# Side-chain swaps in an antibody Fv against NusB

The starting design is an antibody Fv that lies across helices and loops of NusB, a transcription antitermination protein from Neisseriaceae. All structures and outcomes here are computed, not measured.

Target: MKTPRRRAREFAVQALYQAALNQAGAPETAKNIRESQDFAKADDALFTALFFGAANKQSEYMQIIRPLLDRDEKDVNPVERAVLLMACHELSAMPETPYPVIINEAIEVTKTFGGTDSHKFINGILDKLAAQLRPNDPKRS

Starting design: VH: QITLKESGPTLVKPTQTLTLTCTVSGFSNGVNMDHWIRQPPGKALEWLGVIDDAGYKNYNAAFMSRLTITKDNSKNQVVLTMNNMDPVDTATYYCARSDFLQNYFGYWGQGTLVTVSS VL: DIQMTQSPSSLSASVGDRVTITCKASQDIDDDVAWYQQKPGKAPKLLIYDADTRATGVPDRFSGSGYGTDFTFTISSLQPEDIATYFCQQTRELPLTFGQGTKLEIK

Predicted structure:
Amino acid sequence: MKTPRRRAREFAVQALYQAALNQAGAPETAKNIRESQDFAKADDALFTALFFGAANKQSEYMQIIRPLLDRDEKDVNPVERAVLLMACHELSAMPETPYPVIINEAIEVTKTFGGTDSHKFINGILDKLAAQLRPNDPKRS
Amino acid sequence: QITLKESGPTLVKPTQTLTLTCTVSGFSNGVNMDHWIRQPPGKALEWLGVIDDAGYKNYNAAFMSRLTITKDNSKNQVVLTMNNMDPVDTATYYCARSDFLQNYFGYWGQGTLVTVSS
Amino acid sequence: DIQMTQSPSSLSASVGDRVTITCKASQDIDDDVAWYQQKPGKAPKLLIYDADTRATGVPDRFSGSGYGTDFTFTISSLQPEDIATYFCQQTRELPLTFGQGTKLEIK
Repeated sequence: MKTPRRRAREFAVQALYQAALNQAGAPETAKNIRESQDFAKADDALFTALFFGAANKQSEYMQIIRPLLDRDEKDVNPVERAVLLMACHELSAMPETPYPVIINEAIEVTKTFGGTDSHKFINGILDKLAAQLRPNDPKRS
Repeated sequence: QITLKESGPTLVKPTQTLTLTCTVSGFSNGVNMDHWIRQPPGKALEWLGVIDDAGYKNYNAAFMSRLTITKDNSKNQVVLTMNNMDPVDTATYYCARSDFLQNYFGYWGQGTLVTVSS
Repeated sequence: DIQMTQSPSSLSASVGDRVTITCKASQDIDDDVAWYQQKPGKAPKLLIYDADTRATGVPDRFSGSGYGTDFTFTISSLQPEDIATYFCQQTRELPLTFGQGTKLEIK
């Protein structure tokens, strides 16, 4: 079975994308996501932490992400942007999750929706983010 | 409640450009992903690409050099354009809809057979 | 790209029989598999998603199971209206890919 935590990350990306597309507030977006039939299989606590954390600090996280981009911010796919915001929040605020897990999970979500090279783009940015935000964590090989 | 219908030419000559239109009626909540999928006679389905209301799109790399998918939200239409058609492109072409990140298709158009021959 | 290899390619069974079709993915895809029924001249119809979850309105005789690379689709008691081609699809990553199908006939 796909884990409840993997499902929570997928729903967090969906919620971030949906909020941006509809210009809706985070509470309304979370309500809509939680009303889906499949949400019962997800880790609600992780979804809540990731979605509200990323949504509430979007501007702060984009200031951290923007210098690391290899393209103009306006050329970042909205789904890629949602993944970067979620992962940036998890790296910044949730030290209980090792950064290699955060990066791997972000890559796996990206494969579900991404273009041919989206997961490579995400991986490159997140490697740089992890070095910056997690300098004292054990390095991955 | 939601219906999709493909329209366009059923006969195309080699080297010509195919344009198919998928008209969607009805509505659903959330983010909808609209896909083009084809089935050559007697063969497996082939996924061509996807587009949503915000212009997110992705193409199968095998077709990417000659494929364009666009969406007109005011007309509820999703348009497939495929350049340089060849007899091997003869297939039934379907539009289908999925929810965001689900990648399986609860809603399909009836399909339209496109024959590519001189 | 993820290949989906389906077997058997064709199958003949009697009304009331238990029918089993298998699908193998070329890599681990967790439970990200859907199963479809396609009758001649018709669009595919979704039966199962997430390997084991029936779509709304699908009769209980249709079921699925599996995780990782090996997946099974079962009709517990074959009915005359079940004559169709059945195929799997991986839903894990783009490009989405489909099995070649199993043509089911009633003998």

Numbering is sequential along each chain; H: and L: mark the antibody's heavy and light chains, and target residues carry no prefix. The heavy chain covers Q14, Y17, Q18 and L21, both CDR3 loops meet T112 and F113, and light-chain aspartates pair with K2, R6 and R7. Each trial modifies the baseline, the best design so far.

1. H:Q102R replaces a CDR-H3 glutamine that only grazes D38. The modelled interface improves, and the swap enters the baseline. The arginine forms a salt bridge with D38, which probably outweighs the cost of approaching the positive R7.

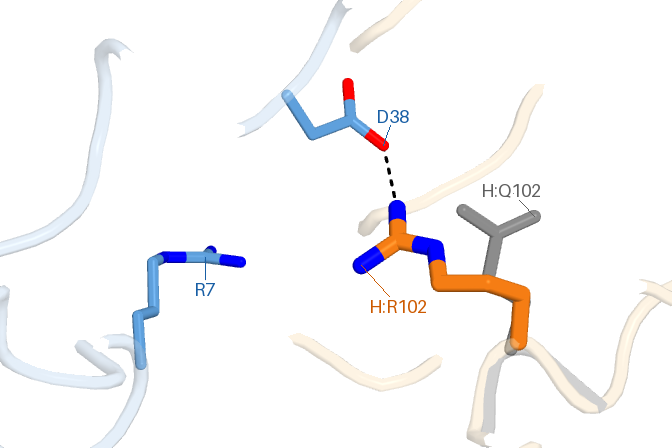
H:Q102R is shown near R7 and D38, with the old side chain gray, the new one orange and target residues blue. Only one of the repeated predictions is pictured each time, with dashes for its possible hydrogen bonds; the text counts only contacts that most of the models share.

2. H:Y56R changes a CDR-H2 tyrosine resting on N77. With it, L:R92W removes a CDR-L3 arginine that sits near K2 and R6, pairs with E108 and makes a backbone hydrogen bond to T112. Predicted affinity falls sharply. The Fv cannot be placed reliably, so there are no new contacts to read; losing either the aromatic packing or the salt bridge could be responsible.

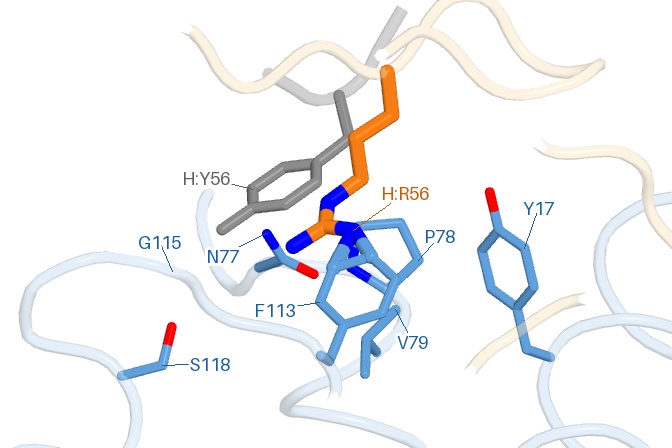
H:Y56R appears with N77, P78, V79 and F113.

3. L:D30K reverses the charge of a CDR-L1 aspartate paired with R6. This is expected to reduce affinity. The lysine finds no lasting partner, and despite new contacts at M1, K2 and D38, the bridges from L:D31 to R7 and H:R102 to D38 disappear. The basic N-terminus likely repels the lysine and shifts the Fv.

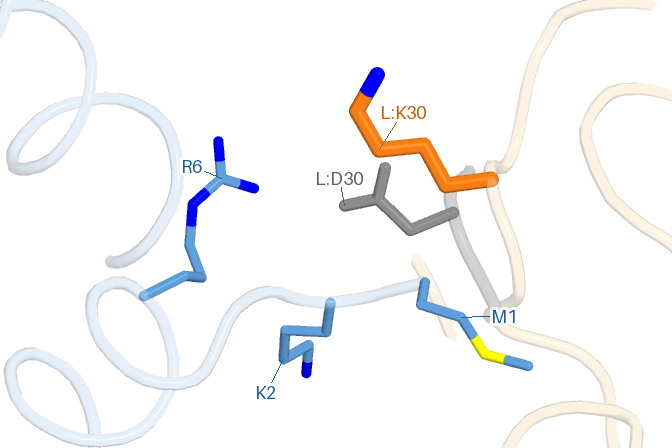
L:D30K is drawn beside M1, K2 and R6.

4. H:Y56S removes the ring on N77, L:R92E reverses the charge facing E108, and L:L94W enlarges a CDR-L3 leucine that touches F113 and shares a backbone hydrogen bond with K111. The modelled interface deteriorates severely, leaving no trustworthy binding arrangement. Repulsion between the new glutamate and E108 is plausible, but the swaps cannot be separated.

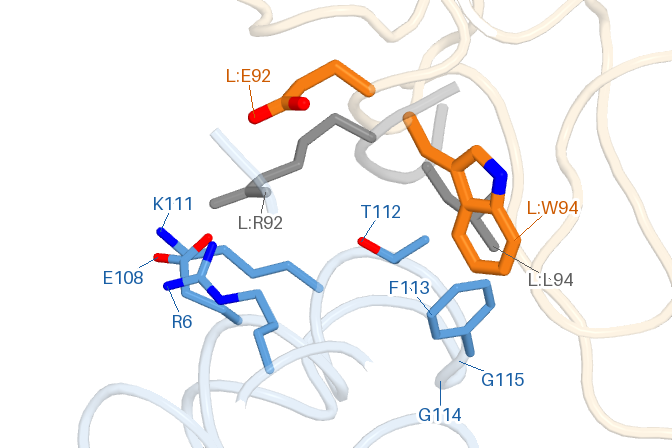
L:L94W and L:R92E are shown with E108, K111 and F113.

5. H:Y56H alters the N77 contact, H:N58M replaces a CDR-H2 residue brushing F113, G114 and G115, and L:T53Y replaces a CDR-L2 residue just reaching K41. Together they lower predicted affinity. Histidine now meets P78, methionine covers both glycines, and tyrosine lies against Q37 and K41. However, L:D30 loses its bridge to R6, and the added packing may not compensate.

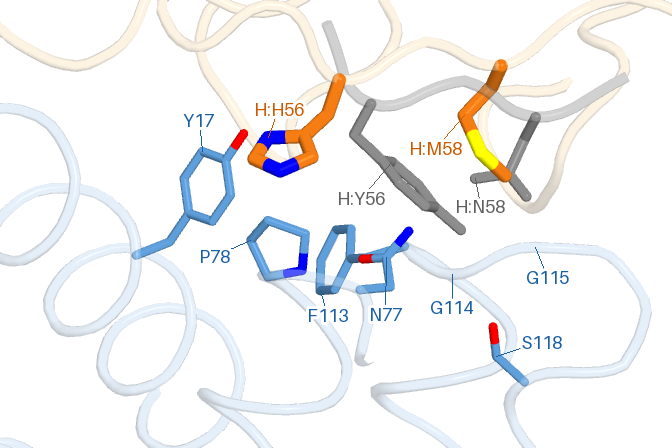
H:N58M and H:Y56H appear near N77, P78, G114 and G115.

6. L:T53M, L:R92K and L:L94K change the threonine near K41, the arginine paired with E108 and the leucine on F113. The combination is expected to enhance affinity and becomes the baseline. Methionine spreads over Q37, D38 and K41, while L:K94 hydrogen-bonds to the G114 backbone. L:K92 keeps the E108 and T112 interactions and is no longer close to K2. Better packing and less repulsion could both contribute.

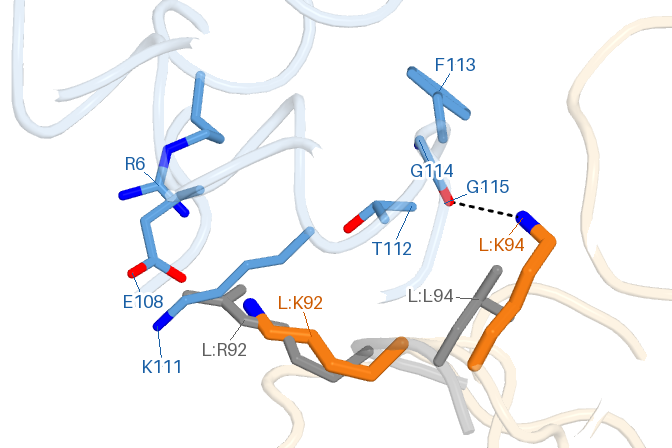
L:R92K and L:L94K are drawn with E108, T112, F113 and G114.

7. L:D32W replaces a CDR-L1 aspartate that pairs with K2 but lies near the acidic E10. A large loss of affinity is predicted, and the Fv's position becomes uncertain. Presumably this charged site needs the salt bridge, has no room for an indole, or both.

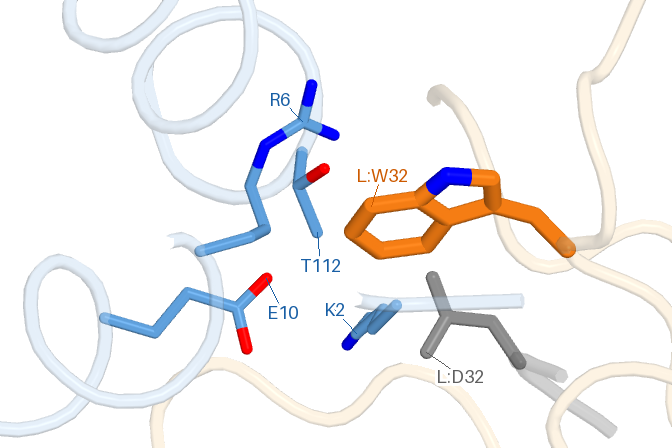
L:D32W is shown among K2, R6, E10 and T112.

8. H:G30T changes a CDR-H1 glycine skimming N22, H:D52L a CDR-H2 aspartate hydrogen-bonded to Y17, and L:K94R the lysine bonded to G114. The modelled interface deteriorates. Threonine only grazes Q18, and arginine switches to the F113 backbone. Leucine still touches Y17 but cannot hydrogen-bond through its side chain, a likely cost, though other packing on Y17, Q18 and L21 also goes.

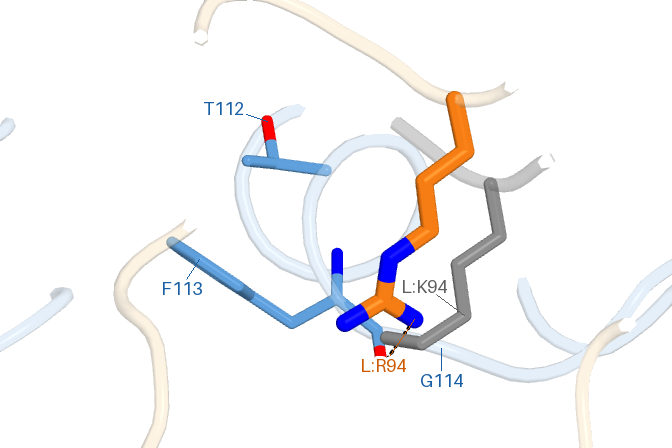
L:K94R appears beside T112, F113 and G114.

9. H:N103Q lengthens the CDR-H3 asparagine bonded to the T112 backbone, L:D31S removes the CDR-L1 charge paired with R7 and K41, and L:Y49E replaces a framework tyrosine lying on D38. Expected affinity drops. Neither glutamine nor glutamate holds a contact, and serine merely brushes K2 and R7. A regained bridge from L:D50 to R7 apparently cannot cover these losses.

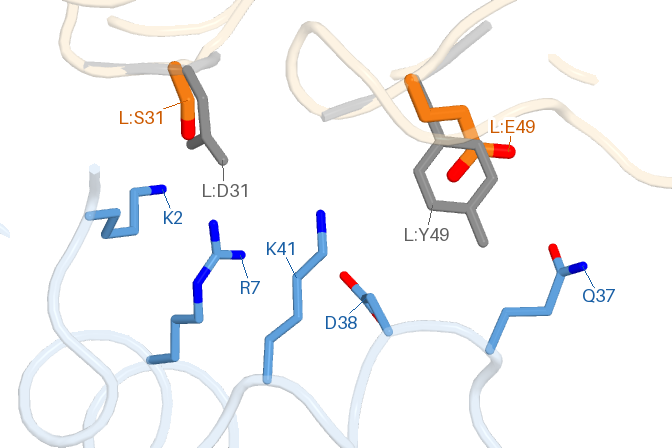
L:D31S and L:Y49E are shown with K2, R7, D38 and K41.

10. In CDR-H1, H:N29L changes a residue with no consistent contact and H:V31K a valine against Y17 and L21; H:R102K changes the partner of D38. The set is expected to reduce affinity. H:K31 touches L21 and N22 but leaves Y17, and H:K102 keeps the salt bridge while L:M53 slips off D38. Lost packing may explain the result.

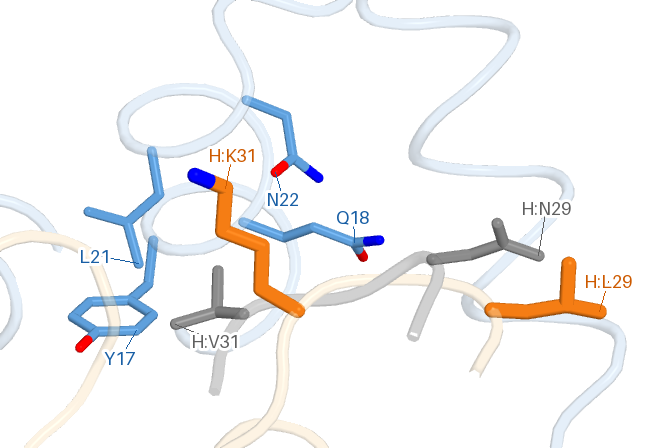
H:V31K and H:N29L are drawn near Y17, Q18, L21 and N22.

11. H:M33Q replaces a CDR-H1 methionine touching Y17, and H:D52E extends the aspartate hydrogen-bonded to that same tyrosine. Here the modelled interface improves, so both join the baseline. Each new residue hydrogen-bonds to Y17, and H:F100 gains a backbone bond to Q14. A tyrosine hydroxyl can both donate and accept, which may be why a pair of polar partners suits it.

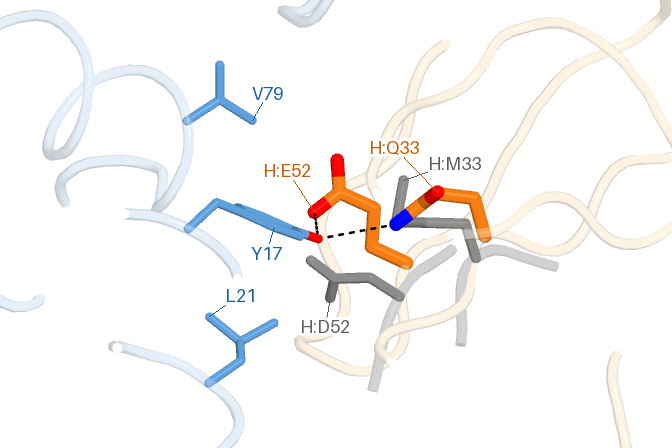
H:D52E and H:M33Q appear with Y17, L21 and V79.

12. H:Y56F takes the hydroxyl off the ring on N77, and H:N103G deletes the side chain bonded to T112. Predicted affinity is essentially unchanged, and the baseline stays. Phenylalanine lies along D75 to P78 and H:R102 gains a bridge to E10, while glycine loses contact. Gains and losses may cancel, so neither swap is necessarily neutral alone.

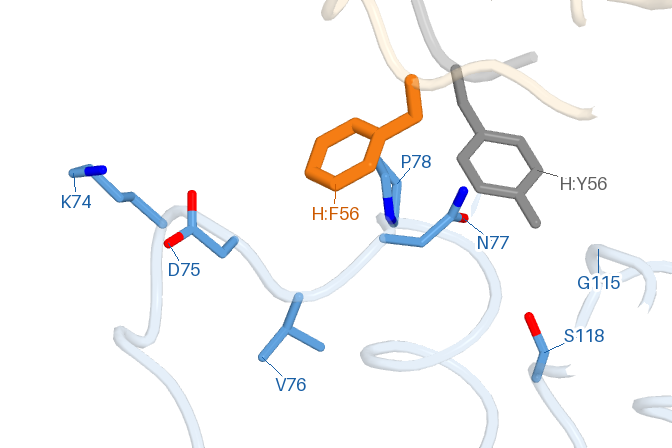
H:Y56F is shown alongside D75, V76, N77 and P78.

13. H:G30T changes a glycine now without a stable contact. In CDR-H3, H:F100S replaces a phenylalanine touching Q18 and backbone-bonded to Q14, and H:L101V shortens a leucine against Y17, V79 and F113. These swaps are expected to enhance affinity, and all are carried forward. Serine fits against Q14 and Q18, hydrogen-bonding to the latter; valine touches Q14, Y17 and F113; threonine just reaches N22. H:R102 also gains a hydrogen bond to Q14. Smaller side chains may let the loop settle against the glutamines.

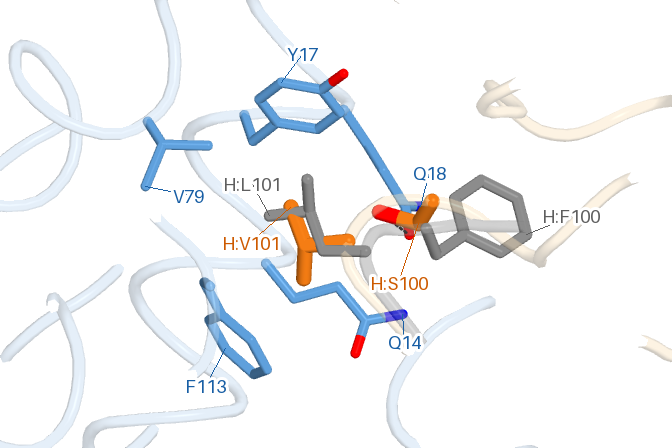
H:L101V and H:F100S are drawn with Q14, Y17, Q18 and F113.

14. H:V101I enlarges the valine on Q14, Y17 and F113, while H:R102T removes the arginine bonded to Q14 and D38. The modelled interface deteriorates. Isoleucine keeps the valine's contacts and adds V79, but threonine only skims Q14 and F113. H:Q33 also loses its bond to Y17, and H:S100 its packing. Given trial 1, the missing arginine is the likelier cause.

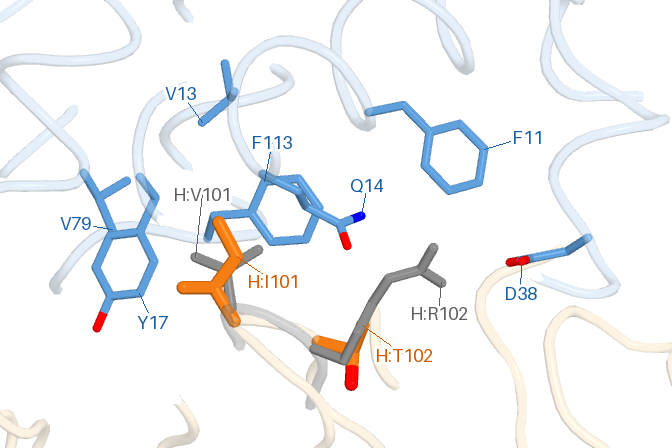
H:V101I and H:R102T appear with Q14, Y17, D38, V79 and F113.

The best design is that of trial 13, with a confidently modelled interface and far better predicted binding than the start. It carries H:G30T, H:M33Q, H:D52E, H:F100S, H:L101V, H:Q102R, L:T53M, L:R92K and L:L94K.

Final design: VH: QITLKESGPTLVKPTQTLTLTCTVSGFSNTVNQDHWIRQPPGKALEWLGVIEDAGYKNYNAAFMSRLTITKDNSKNQVVLTMNNMDPVDTATYYCARSDSVRNYFGYWGQGTLVTVSS VL: DIQMTQSPSSLSASVGDRVTITCKASQDIDDDVAWYQQKPGKAPKLLIYDADMRATGVPDRFSGSGYGTDFTFTISSLQPEDIATYFCQQTKEKPLTFGQGTKLEIK

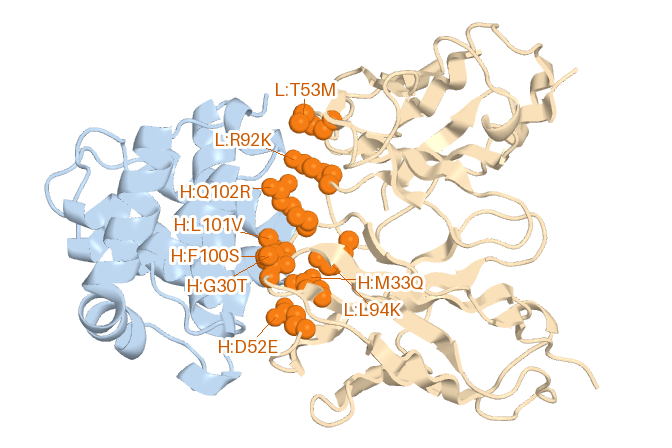
The final complex shows the target in pale blue, the binder in pale orange and the changed side chains as orange spheres.

Against NusB, the predictions favor acidic residues at L:30, L:31 and L:32 facing the basic N-terminus, and arginine at H:102 reaching D38 and Q14. Single swaps support this at L:30, L:32 and H:102; the other preferences are inferred from combinations. Around Y17, they favor hydrophobic H:V31 with hydrogen-bonding partners at H:33 and H:52, and near Q14 and Q18, a small polar H:100 beside a compact hydrophobic H:101. Methionine at L:53 and tyrosine at L:49 cover the D38 region, while lysines at L:92 and L:94 meet T112 and G114, and tyrosine or phenylalanine suits H:56 against N77. They disfavor positive charge or bulk in the acidic CDR-L1 patch, stripping Y17 of its partners, and giving up the H:56 ring together with the L:92 positive charge.